# Designing an antibody against an XRE-family helix-turn-helix domain

The target is the XRE-family HTH domain of a DNA-binding transcriptional regulator from Paenibacillaceae.

Target sequence: MNNNKNEKLISLRVVKGLSQDEAANLIGISRSMLAMMELGKRLGRYPTLKKVADFYGSTVEEIFYAQNAHVKRHKTKSA

Starting antibody Fv, with each chain numbered sequentially: VH: DVQLQESGPSLVKPSQTLSLTCSVTGDSINSNVGSWIRKFPGNRLEYMGYVLDGSFIYYNPSLKSRISITRDTSKNQYYLDLNSVTTEDTATYYCANGGFAYWGQGTLVTVSA VL: DIVLTQSPATLSVTPGNSVSLSCRASQSVNGYIHWYQQKSHESPRLLIKYTRYKISGIPSRFSGSGSGTDFTLSINSVETEDFGMYFCQQDLNHVYTFGGGTKLEIK

The two are predicted to dock like this:
């Protein structure tokens, strides 16, 4: 469960130098929702995912669904 | 207190590679972003790029074929390599951390034959 | 590319008076504008992020405002340590661009 962190999402926030509180406020979602998304514990509904992706100038797929593609690529390339 | 300090040559010849080091004290770079920014004569600032880790890197498209930004967490340092410099690369080079909250003092690099 | 136009290029002010520095973007930047101060022989100092969020330790006389394409840095009752260059910077995407700066100098 905890090993399912969304590292892409976390990295996008860290690059901007934002705390979870600051990023959540700018995105327009609760801090707990952002924290759960970053921990990989809750995905949320599409409108919420879209707000997050739009803030970072990215797509819902790249942030939230490419994790499956990255995991597959990582497992096949990093071994 | 986080401190950043740039080091490297102050004079580089055209066509050579400019290589700079950013030494960080007061915090680990392991979970932080390292950025490079330069200021040209005439006060124009240009963002060059960043590194967070080996898989999360950004380069300004205007520099993409010439720039490399790397880090060494064991030395707590970031590095800038800019290849094939011309006199138009003469600038003061800064490193920055934490969403640009902390900046180095800057180092003037002159590109001259 | 998003172009940031700062005006005026130079602003002369007597200490104690208030000033407003303008930054205009070539397109909407969703309020993702940051402001920096750079004094002679110093590195840039972040003052305000995301239009109005003042950085810890920045004096209360500094404030930011704006929306859409028009953004303002205000300094109430300018002090002698405030003279120097001021830059705006956009953060809409990873291609960060800076304005050309406004020089704040003593009248």
């Amino acid at each position: 469960m905890n090993n399912n962190k969304n590292e892409k999402l976390i990295s996008l926030r860290v690059v901007k130098g934002l705390s979870q509180d600051e990023a959540a406020n700018l995105i327009g979602i609760s801090r707990s929702m952002l924290a759960m998304m970053e921990l990989g514990k809750r995905l949320g509904r599409y409108p919420t995912l879209k707000k997050v992706a739009d803030f970072y100038g990215s797509t819902v797929e790249e942030i939230f669904y490419a994790q499956n593609a990255h995991v597959k690529r990582h497992k096949t390339k990093s071994a | 207190d986080v401190q950043l300090q740039e080091s490297g040559p102050s004079l580089v010849k055209p066509s050579q590679t400019l290589s700079l080091t950013c030494s960080v004290t007061g915090d680990s770079i392991n979970s932080n972003v390292g950025s490079w920014i330069r200021k040209f004569p005439g006060n124009r600032l240009e963002y060059m790029g960043y590194v967070l880790d080996g898989s999360f890197i950004y380069y300004n498209p205007s520099l993409k074929s010439r720039i490399s930004i790397t880090r060494d967490t064991s030395k707590n340092q970031y590095y800038l390599d800019l290849n094939s410099v011309t006199t138009e690369d003469t600038a003061t080079y800064y490193c920055a951390n934490g969403g640009f909250a902390y900046w180095g003092q800057g180092t003037l690099v002159t590109v001259s034959a | 590319d998003i172009v940031l136009t700062q005006s005026p290029a130079t602003l002369s002010v007597t200490p104690g008076n208030s000033v407003s520095l303008s930054c205009r973007a070539s397109q909407s930047v969703n309020g993702y504008i940051h402001w920096y101060q750079q004094k002679s022989h110093e590195s840039p100092r972040l003052l305000i992020k995301y239009t109005r969020y003042k950085i810890s330790g920045i004096p209360s006389r500094f404030s930011g405002s704006g929306s859409g394409t028009d953004f303002t840095l205000s300094i109430n009752s300018v002090e002698t340590e405030d003279f120097g260059m001021y830059f705006c910077q956009q953060d809409l995407n990873h291609v960060y661009t800076f304005g050309g700066g406004t020089k704040l100098e003593i009248k």

All structures and outcomes here are computed predictions, untested by experiment.

## Candidate 1

Problem: The starting design is the current lead. Heavy Val33 in CDR-H1 packs against target Val15, which light Tyr96 in CDR-L3 only grazes. What follows from mutating heavy Val33 to Arg and light Tyr96 to Phe?

Solution: The candidate scores below the lead, and no reliable binding pose emerges. A long, charged arginine may fit badly against a nonpolar valine, though either mutation could be responsible.

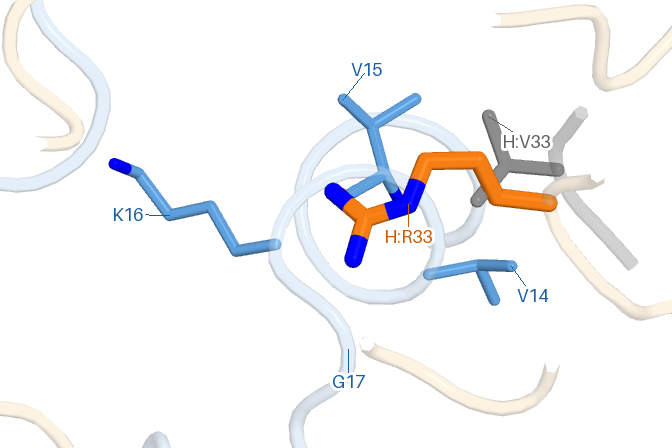
Heavy Val33 (gray) to Arg (orange), with target Val14, Val15, Lys16 and Gly17 in blue. In every panel, a dashed line is a polar contact in that particular model; only those that persist from model to model count as bonds in the text.

## Candidate 2

Problem: Heavy Gly99 in CDR-H3 brushes target Lys16 and Gly17. How does Gly99 to Tyr fare?

Solution: It is a poorer predicted binder, again without a dependable pose. There is probably no room for a ring where this loop approaches the target.

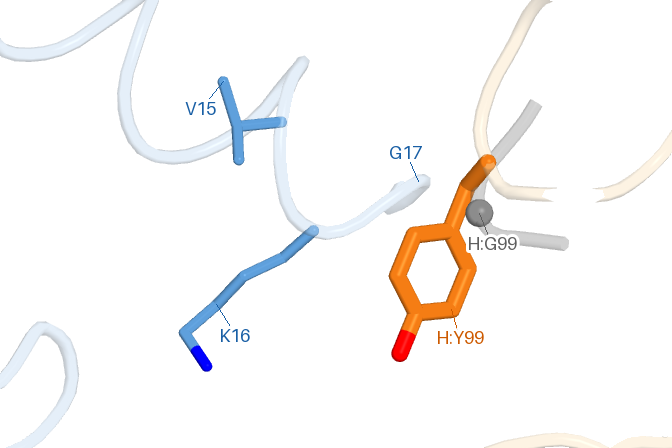
Heavy Gly99 to Tyr, near target Val15, Lys16 and Gly17.

## Candidate 3

Problem: Light Tyr32 in CDR-L1 rests on target Phe55. What does Tyr32 to His do?

Solution: The candidate is predicted to bind more tightly and becomes the current lead. The pose shifts, and histidine keeps the packing while hydrogen bonding to the backbone of target Phe55. Its compact, polar ring seems to suit a spot offering both a nonpolar surface and a backbone partner.

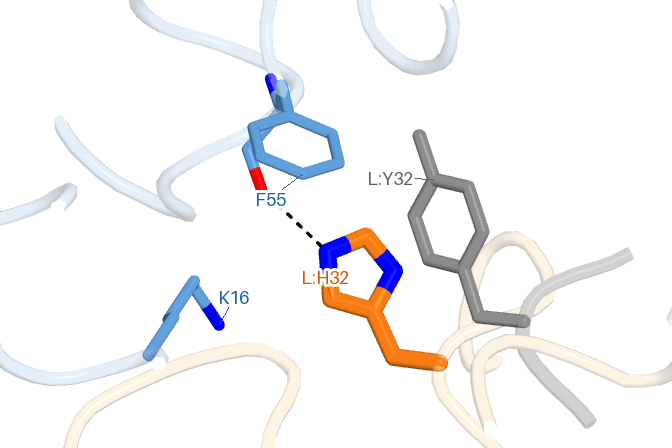
Light Tyr32 to His, with target Lys16 and Phe55.

## Candidate 4

Problem: In CDR-H2, heavy Gly54 has no steady contact, while heavy Phe56 covers target Lys8, Ser11, Leu12 and Val15. What comes of Gly54 to Asn together with Phe56 to Ile?

Solution: The candidate scores level with the lead, which stays. Neither new residue holds a contact, but light Asn30 gains a hydrogen bond to the backbone of target Asp54. The ring's packing may be dispensable, or offset by that bond.

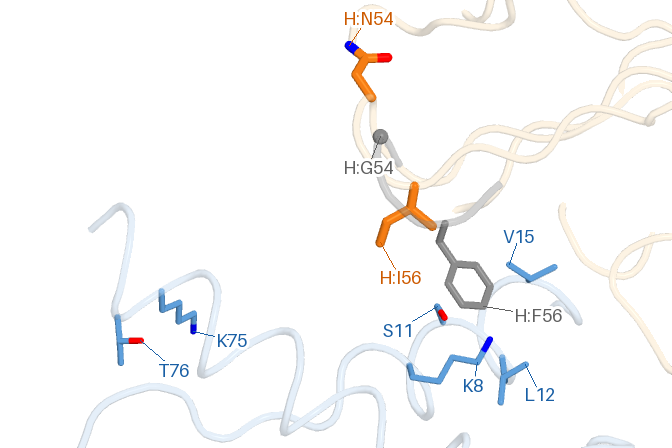
Heavy Gly54 to Asn and Phe56 to Ile, with target Lys8, Ser11, Leu12 and Val15.

## Candidate 5

Problem: Light Tyr50 in CDR-L2 lies against target Leu18, Leu26 and Phe55. How does Tyr50 to Trp compare?

Solution: Predicted binding is weaker. Tryptophan keeps both leucines but loses target Phe55, and heavy Phe56 slips off target Leu12. The larger ring probably fits this hydrophobic patch less snugly.

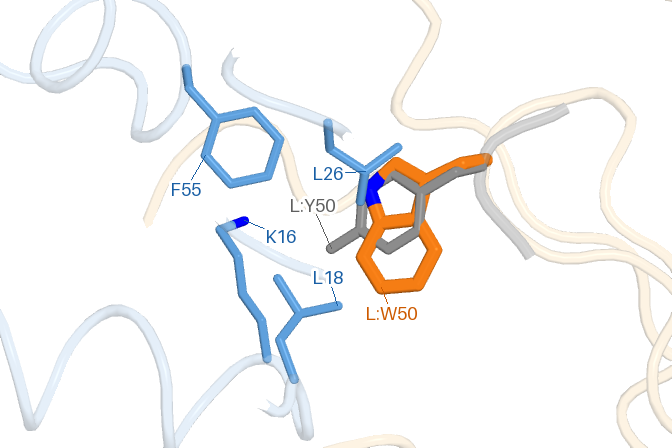
Light Tyr50 to Trp, with target Lys16, Leu18, Leu26 and Phe55.

## Candidate 6

Problem: Heavy Phe56 spans target Lys8, Ser11, Leu12 and Val15. What is the effect of Phe56 to Asp?

Solution: The prediction is about the same, and the lead stands. Aspartate hydrogen bonds to target Ser11, heavy Leu52 reaches target Val14, and light Asn30 bonds to the target Asp54 backbone. These gains may balance the lost packing.

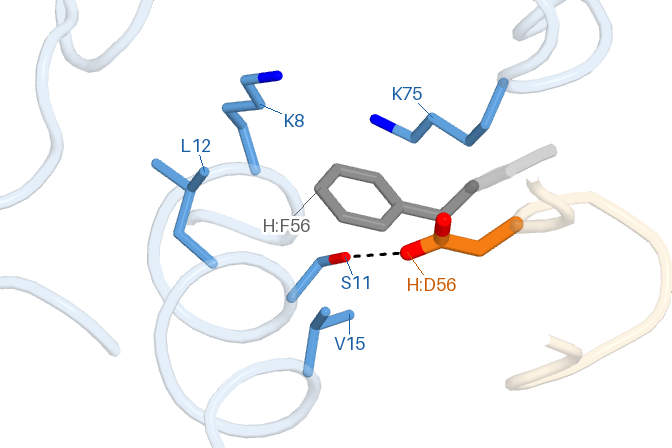
Heavy Phe56 to Asp, with target Lys8, Ser11, Leu12 and Val15.

## Candidate 7

Problem: Heavy Ile57 in CDR-H2 has no lasting contact with the target. Does Ile57 to Arg matter?

Solution: Hardly, as the candidate scores alongside the lead. Arginine finds no partner either, which likely explains the tie, although heavy Phe56 loses target Leu12.

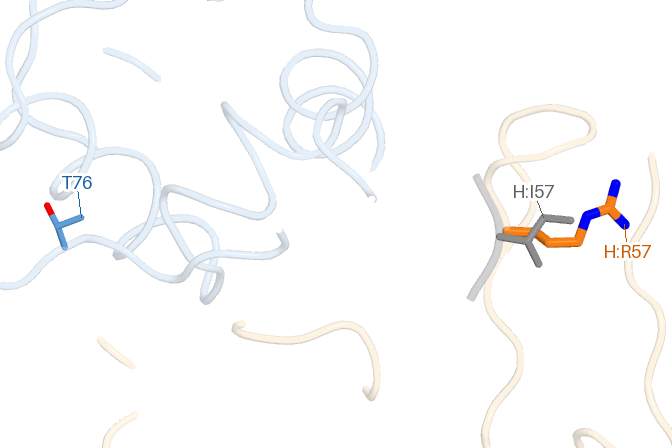
Heavy Ile57 to Arg, with target Thr76.

## Candidate 8

Problem: Heavy Leu52 in CDR-H2 packs against target Ser11 and Val15. Where does Leu52 to Tyr land?

Solution: It ties with the lead and is not kept. In a shifted pose, tyrosine meets target Ser11 and Val14, and heavy Val33 also reaches Val14. Heavy Phe56 trades target Leu12 and Val15 for Glu7, a negative residue that heavy Asp53 now approaches too. Gains and losses appear to cancel.

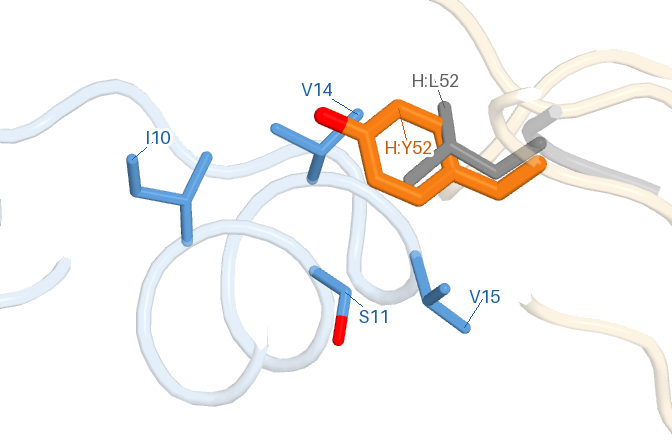
Heavy Leu52 to Tyr, with the old binder laid onto the new pose, beside target Ile10, Ser11, Val14 and Val15.

## Candidate 9

Problem: Heavy Asn32 in CDR-H1 just skims target Val14. What happens with Asn32 to Gln?

Solution: Predicted binding is essentially unchanged. Glutamine makes no steady contact, while heavy Leu52 picks up target Val14. The original touch probably contributes little.

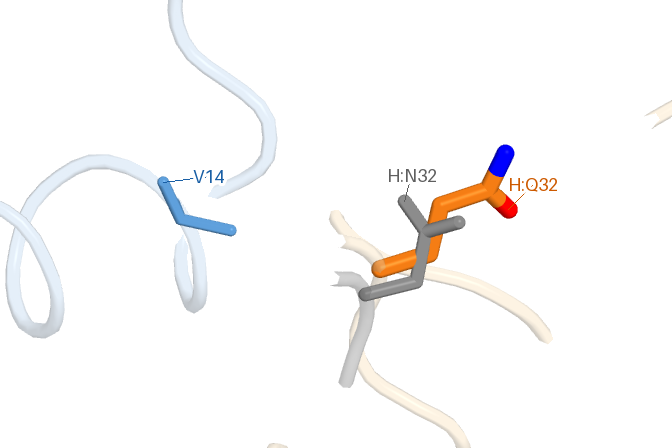
Heavy Asn32 to Gln, near target Val14.

## Candidate 10

Problem: Heavy Val33 sits on target Val15, and light Lys49, a framework residue, forms a salt bridge with target Glu22. How do heavy Val33 to Tyr and light Lys49 to Tyr perform together?

Solution: The candidate scores far below the lead and yields no trustworthy pose. Crowding at target Val15 and loss of the charge pair are both plausible causes, which this candidate cannot separate.

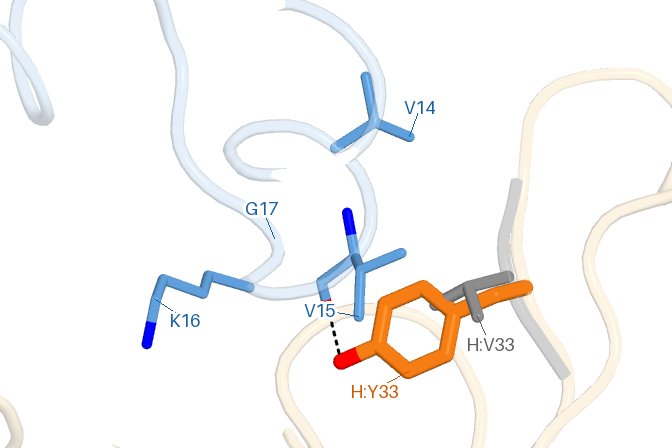
Heavy Val33 to Tyr, with target Val14, Val15, Lys16 and Gly17.

## Candidate 11

Problem: Heavy Gly54 makes no regular contact with the target. What does Gly54 to Gln bring?

Solution: The candidate is a comparable predicted binder, so the lead remains. Glutamine also stays clear of the target. The bond from light Asn30 to the target Asp54 backbone reappears, apparently too little to lift a design by itself.

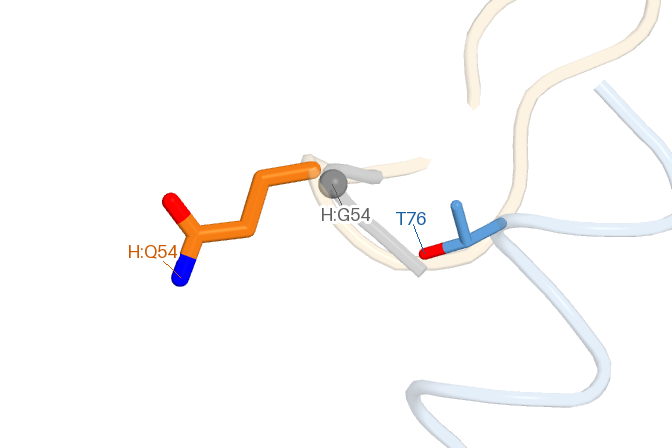
Heavy Gly54 to Gln, with target Thr76.

## Candidate 12

Problem: Target Val15 is packed by heavy Val33 and lightly touched by light Tyr96. What results from heavy Val33 to Ala with light Tyr96 to Trp?

Solution: This is a better predicted binder, and it becomes the current lead, retaining light His32. Both new residues pack against target Val15. Heavy Leu52 adds target Val14, and light Asn30 bonds to the target Asp54 backbone. Alanine may leave room for tryptophan to close around Val15, but neither mutation is tested alone.

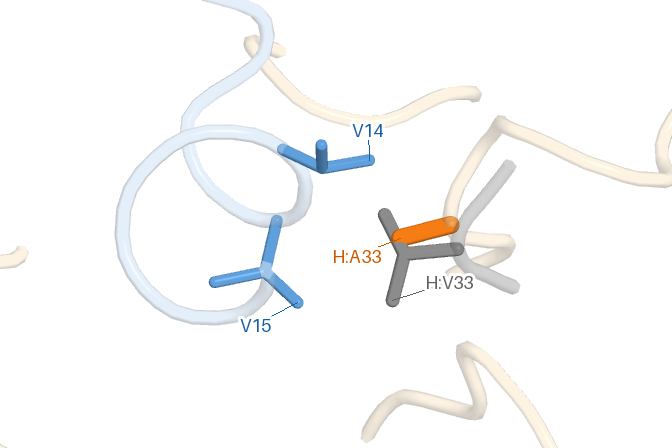
Heavy Val33 to Ala, with target Val14 and Val15.

## Candidate 13

Problem: Light Lys49 still pairs with target Glu22. What does Lys49 to Tyr do on its own?

Solution: The candidate is predicted to bind more weakly. Tyrosine only grazes target Glu22, and heavy Phe56 exchanges target Val15 for Glu7. The likely cost is the salt bridge, which a neutral ring cannot form.

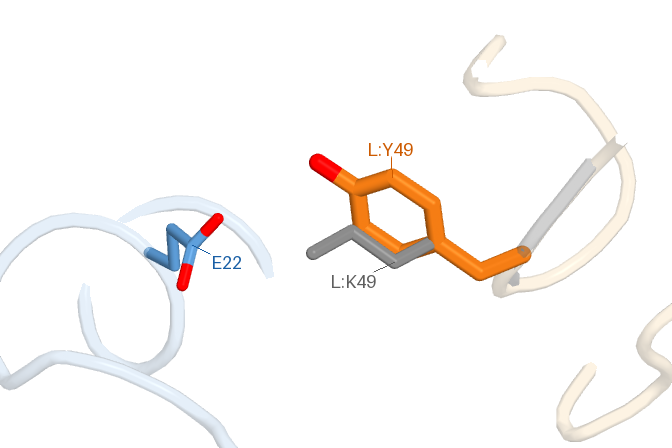
Light Lys49 to Tyr, beside target Glu22.

## Candidate 14

Problem: Heavy Ser55 in CDR-H2 holds no steady contact. How does Ser55 to Gly turn out?

Solution: It scores on a par with the lead, and glycine makes no contact either. Heavy Phe56 again exchanges target Val15 for Glu7, here without penalty, which supports blaming the lost salt bridge in candidate 13.

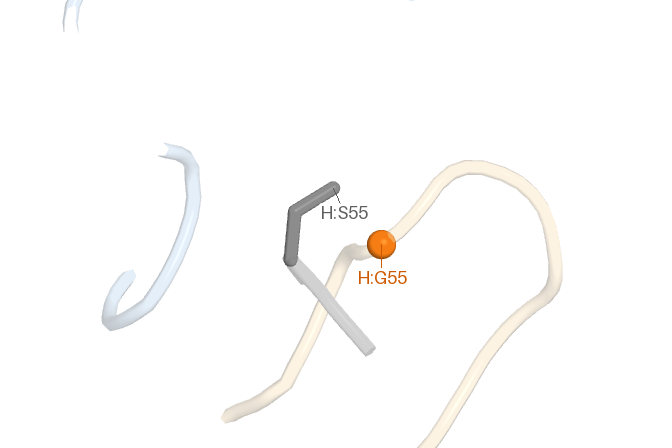
Heavy Ser55 to Gly, with no target residue close enough to draw.

## Candidate 15

Problem: In the current lead, heavy Phe56 contacts target Ser11, Leu12 and Val15. What about Phe56 to Ile alone?

Solution: Predicted binding holds steady, and the lead is unchanged. Isoleucine reaches only target Ser11, further evidence that the ring's broad contact is not essential.

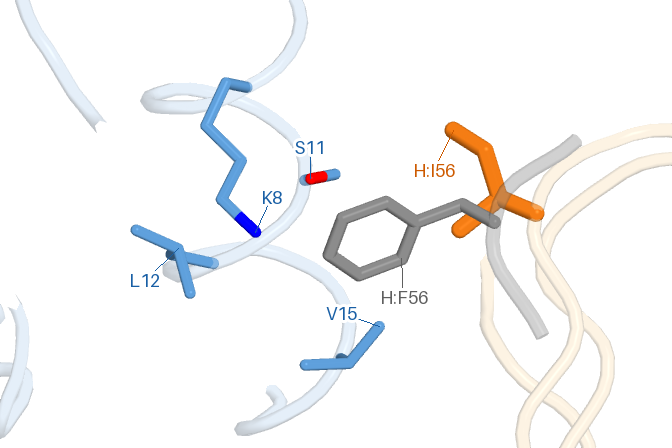
Heavy Phe56 to Ile, with target Lys8, Ser11, Leu12 and Val15.

## Candidate 16

Problem: Heavy Leu52 lies on target Ser11, Val14 and Val15, and heavy Phe56 on target Ser11, Leu12 and Val15. What follows from Leu52 to Asp plus Phe56 to Ile?

Solution: The pair scores below the lead. Aspartate hydrogen bonds to target Ser11 but leaves both valines, and isoleucine has no steady contact. A new backbone hydrogen bond between heavy Gly99 and target Val15 does not compensate. Since Phe56 to Ile alone is neutral, the likely cause is replacing nonpolar packing with a charge at heavy position 52, at least in this pairing.

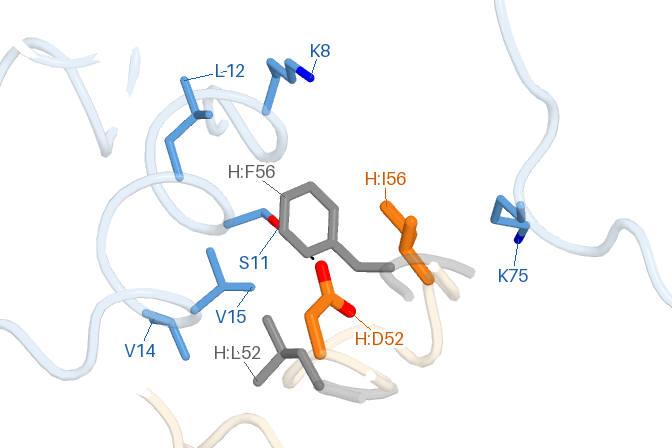
Heavy Leu52 to Asp and Phe56 to Ile, with target Lys8, Ser11, Leu12, Val14 and Val15.

## Candidate 17

Problem: Heavy Gly54 remains out of steady contact. What is the result of Gly54 to Phe?

Solution: The candidate scores much like the lead, which stays. The ring finds nothing to pack against, so its bulk seems immaterial. Light His32 loses a hydrogen bond to target Lys16 at no evident cost.

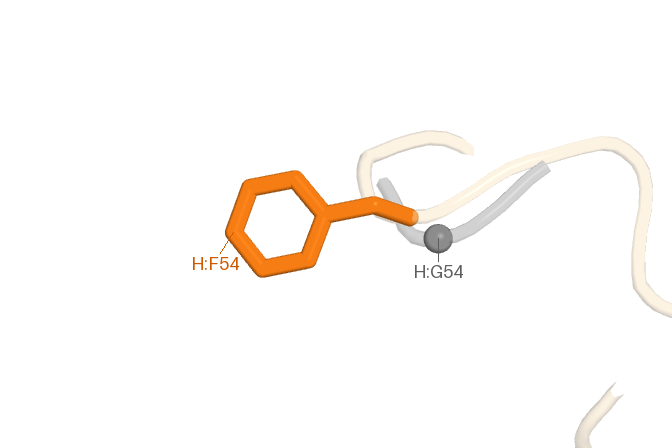
Heavy Gly54 to Phe, with no target residue near enough to show.

## What the predictions favor

The best design is candidate 12, carrying light Tyr32 to His, heavy Val33 to Ala and light Tyr96 to Trp. It scores far above the start, and its predicted interface is moderately confident.

Final sequence: VH: DVQLQESGPSLVKPSQTLSLTCSVTGDSINSNAGSWIRKFPGNRLEYMGYVLDGSFIYYNPSLKSRISITRDTSKNQYYLDLNSVTTEDTATYYCANGGFAYWGQGTLVTVSA VL: DIVLTQSPATLSVTPGNSVSLSCRASQSVNGHIHWYQQKSHESPRLLIKYTRYKISGIPSRFSGSGSGTDFTLSINSVETEDFGMYFCQQDLNHVWTFGGGTKLEIK

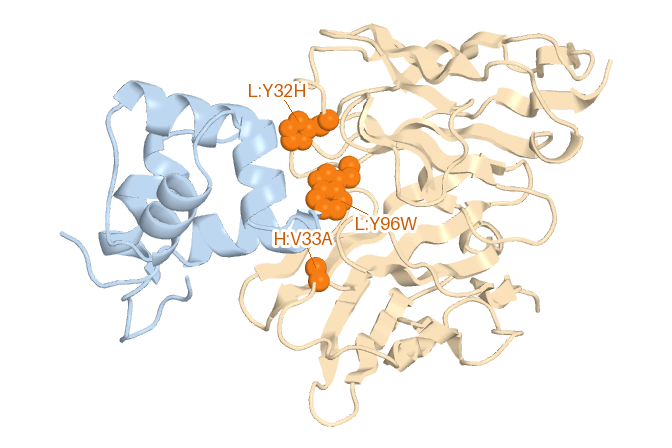
The final complex, with the target pale blue, the binder pale orange and the side chains that differ from the start as orange spheres.

The predictions favor a nonpolar cradle for target Val15, formed by heavy Ala33, Tyr50 and Leu52 with light Trp96. Heavy position 52 seems to need a side chain that can pack along this helix, with leucine and tyrosine both serving.

On the light chain, they favor histidine at 32 to pack and hydrogen bond with target Phe55, and tyrosine at 50 over target Leu18, Leu26 and Phe55. A positive charge at light 49 suits target Glu22. Light Asp91 forms a salt bridge with target Lys16, although it is never varied.

Heavy positions 32 and 54 to 57 tolerate the mutations tried, with no net gain. The predictions argue against a ring at heavy 99, tryptophan at light 50 and tyrosine at light 49. Aspartate at heavy 52 and bulky residues at heavy 33 also look unfavorable, though that evidence comes only from paired mutations.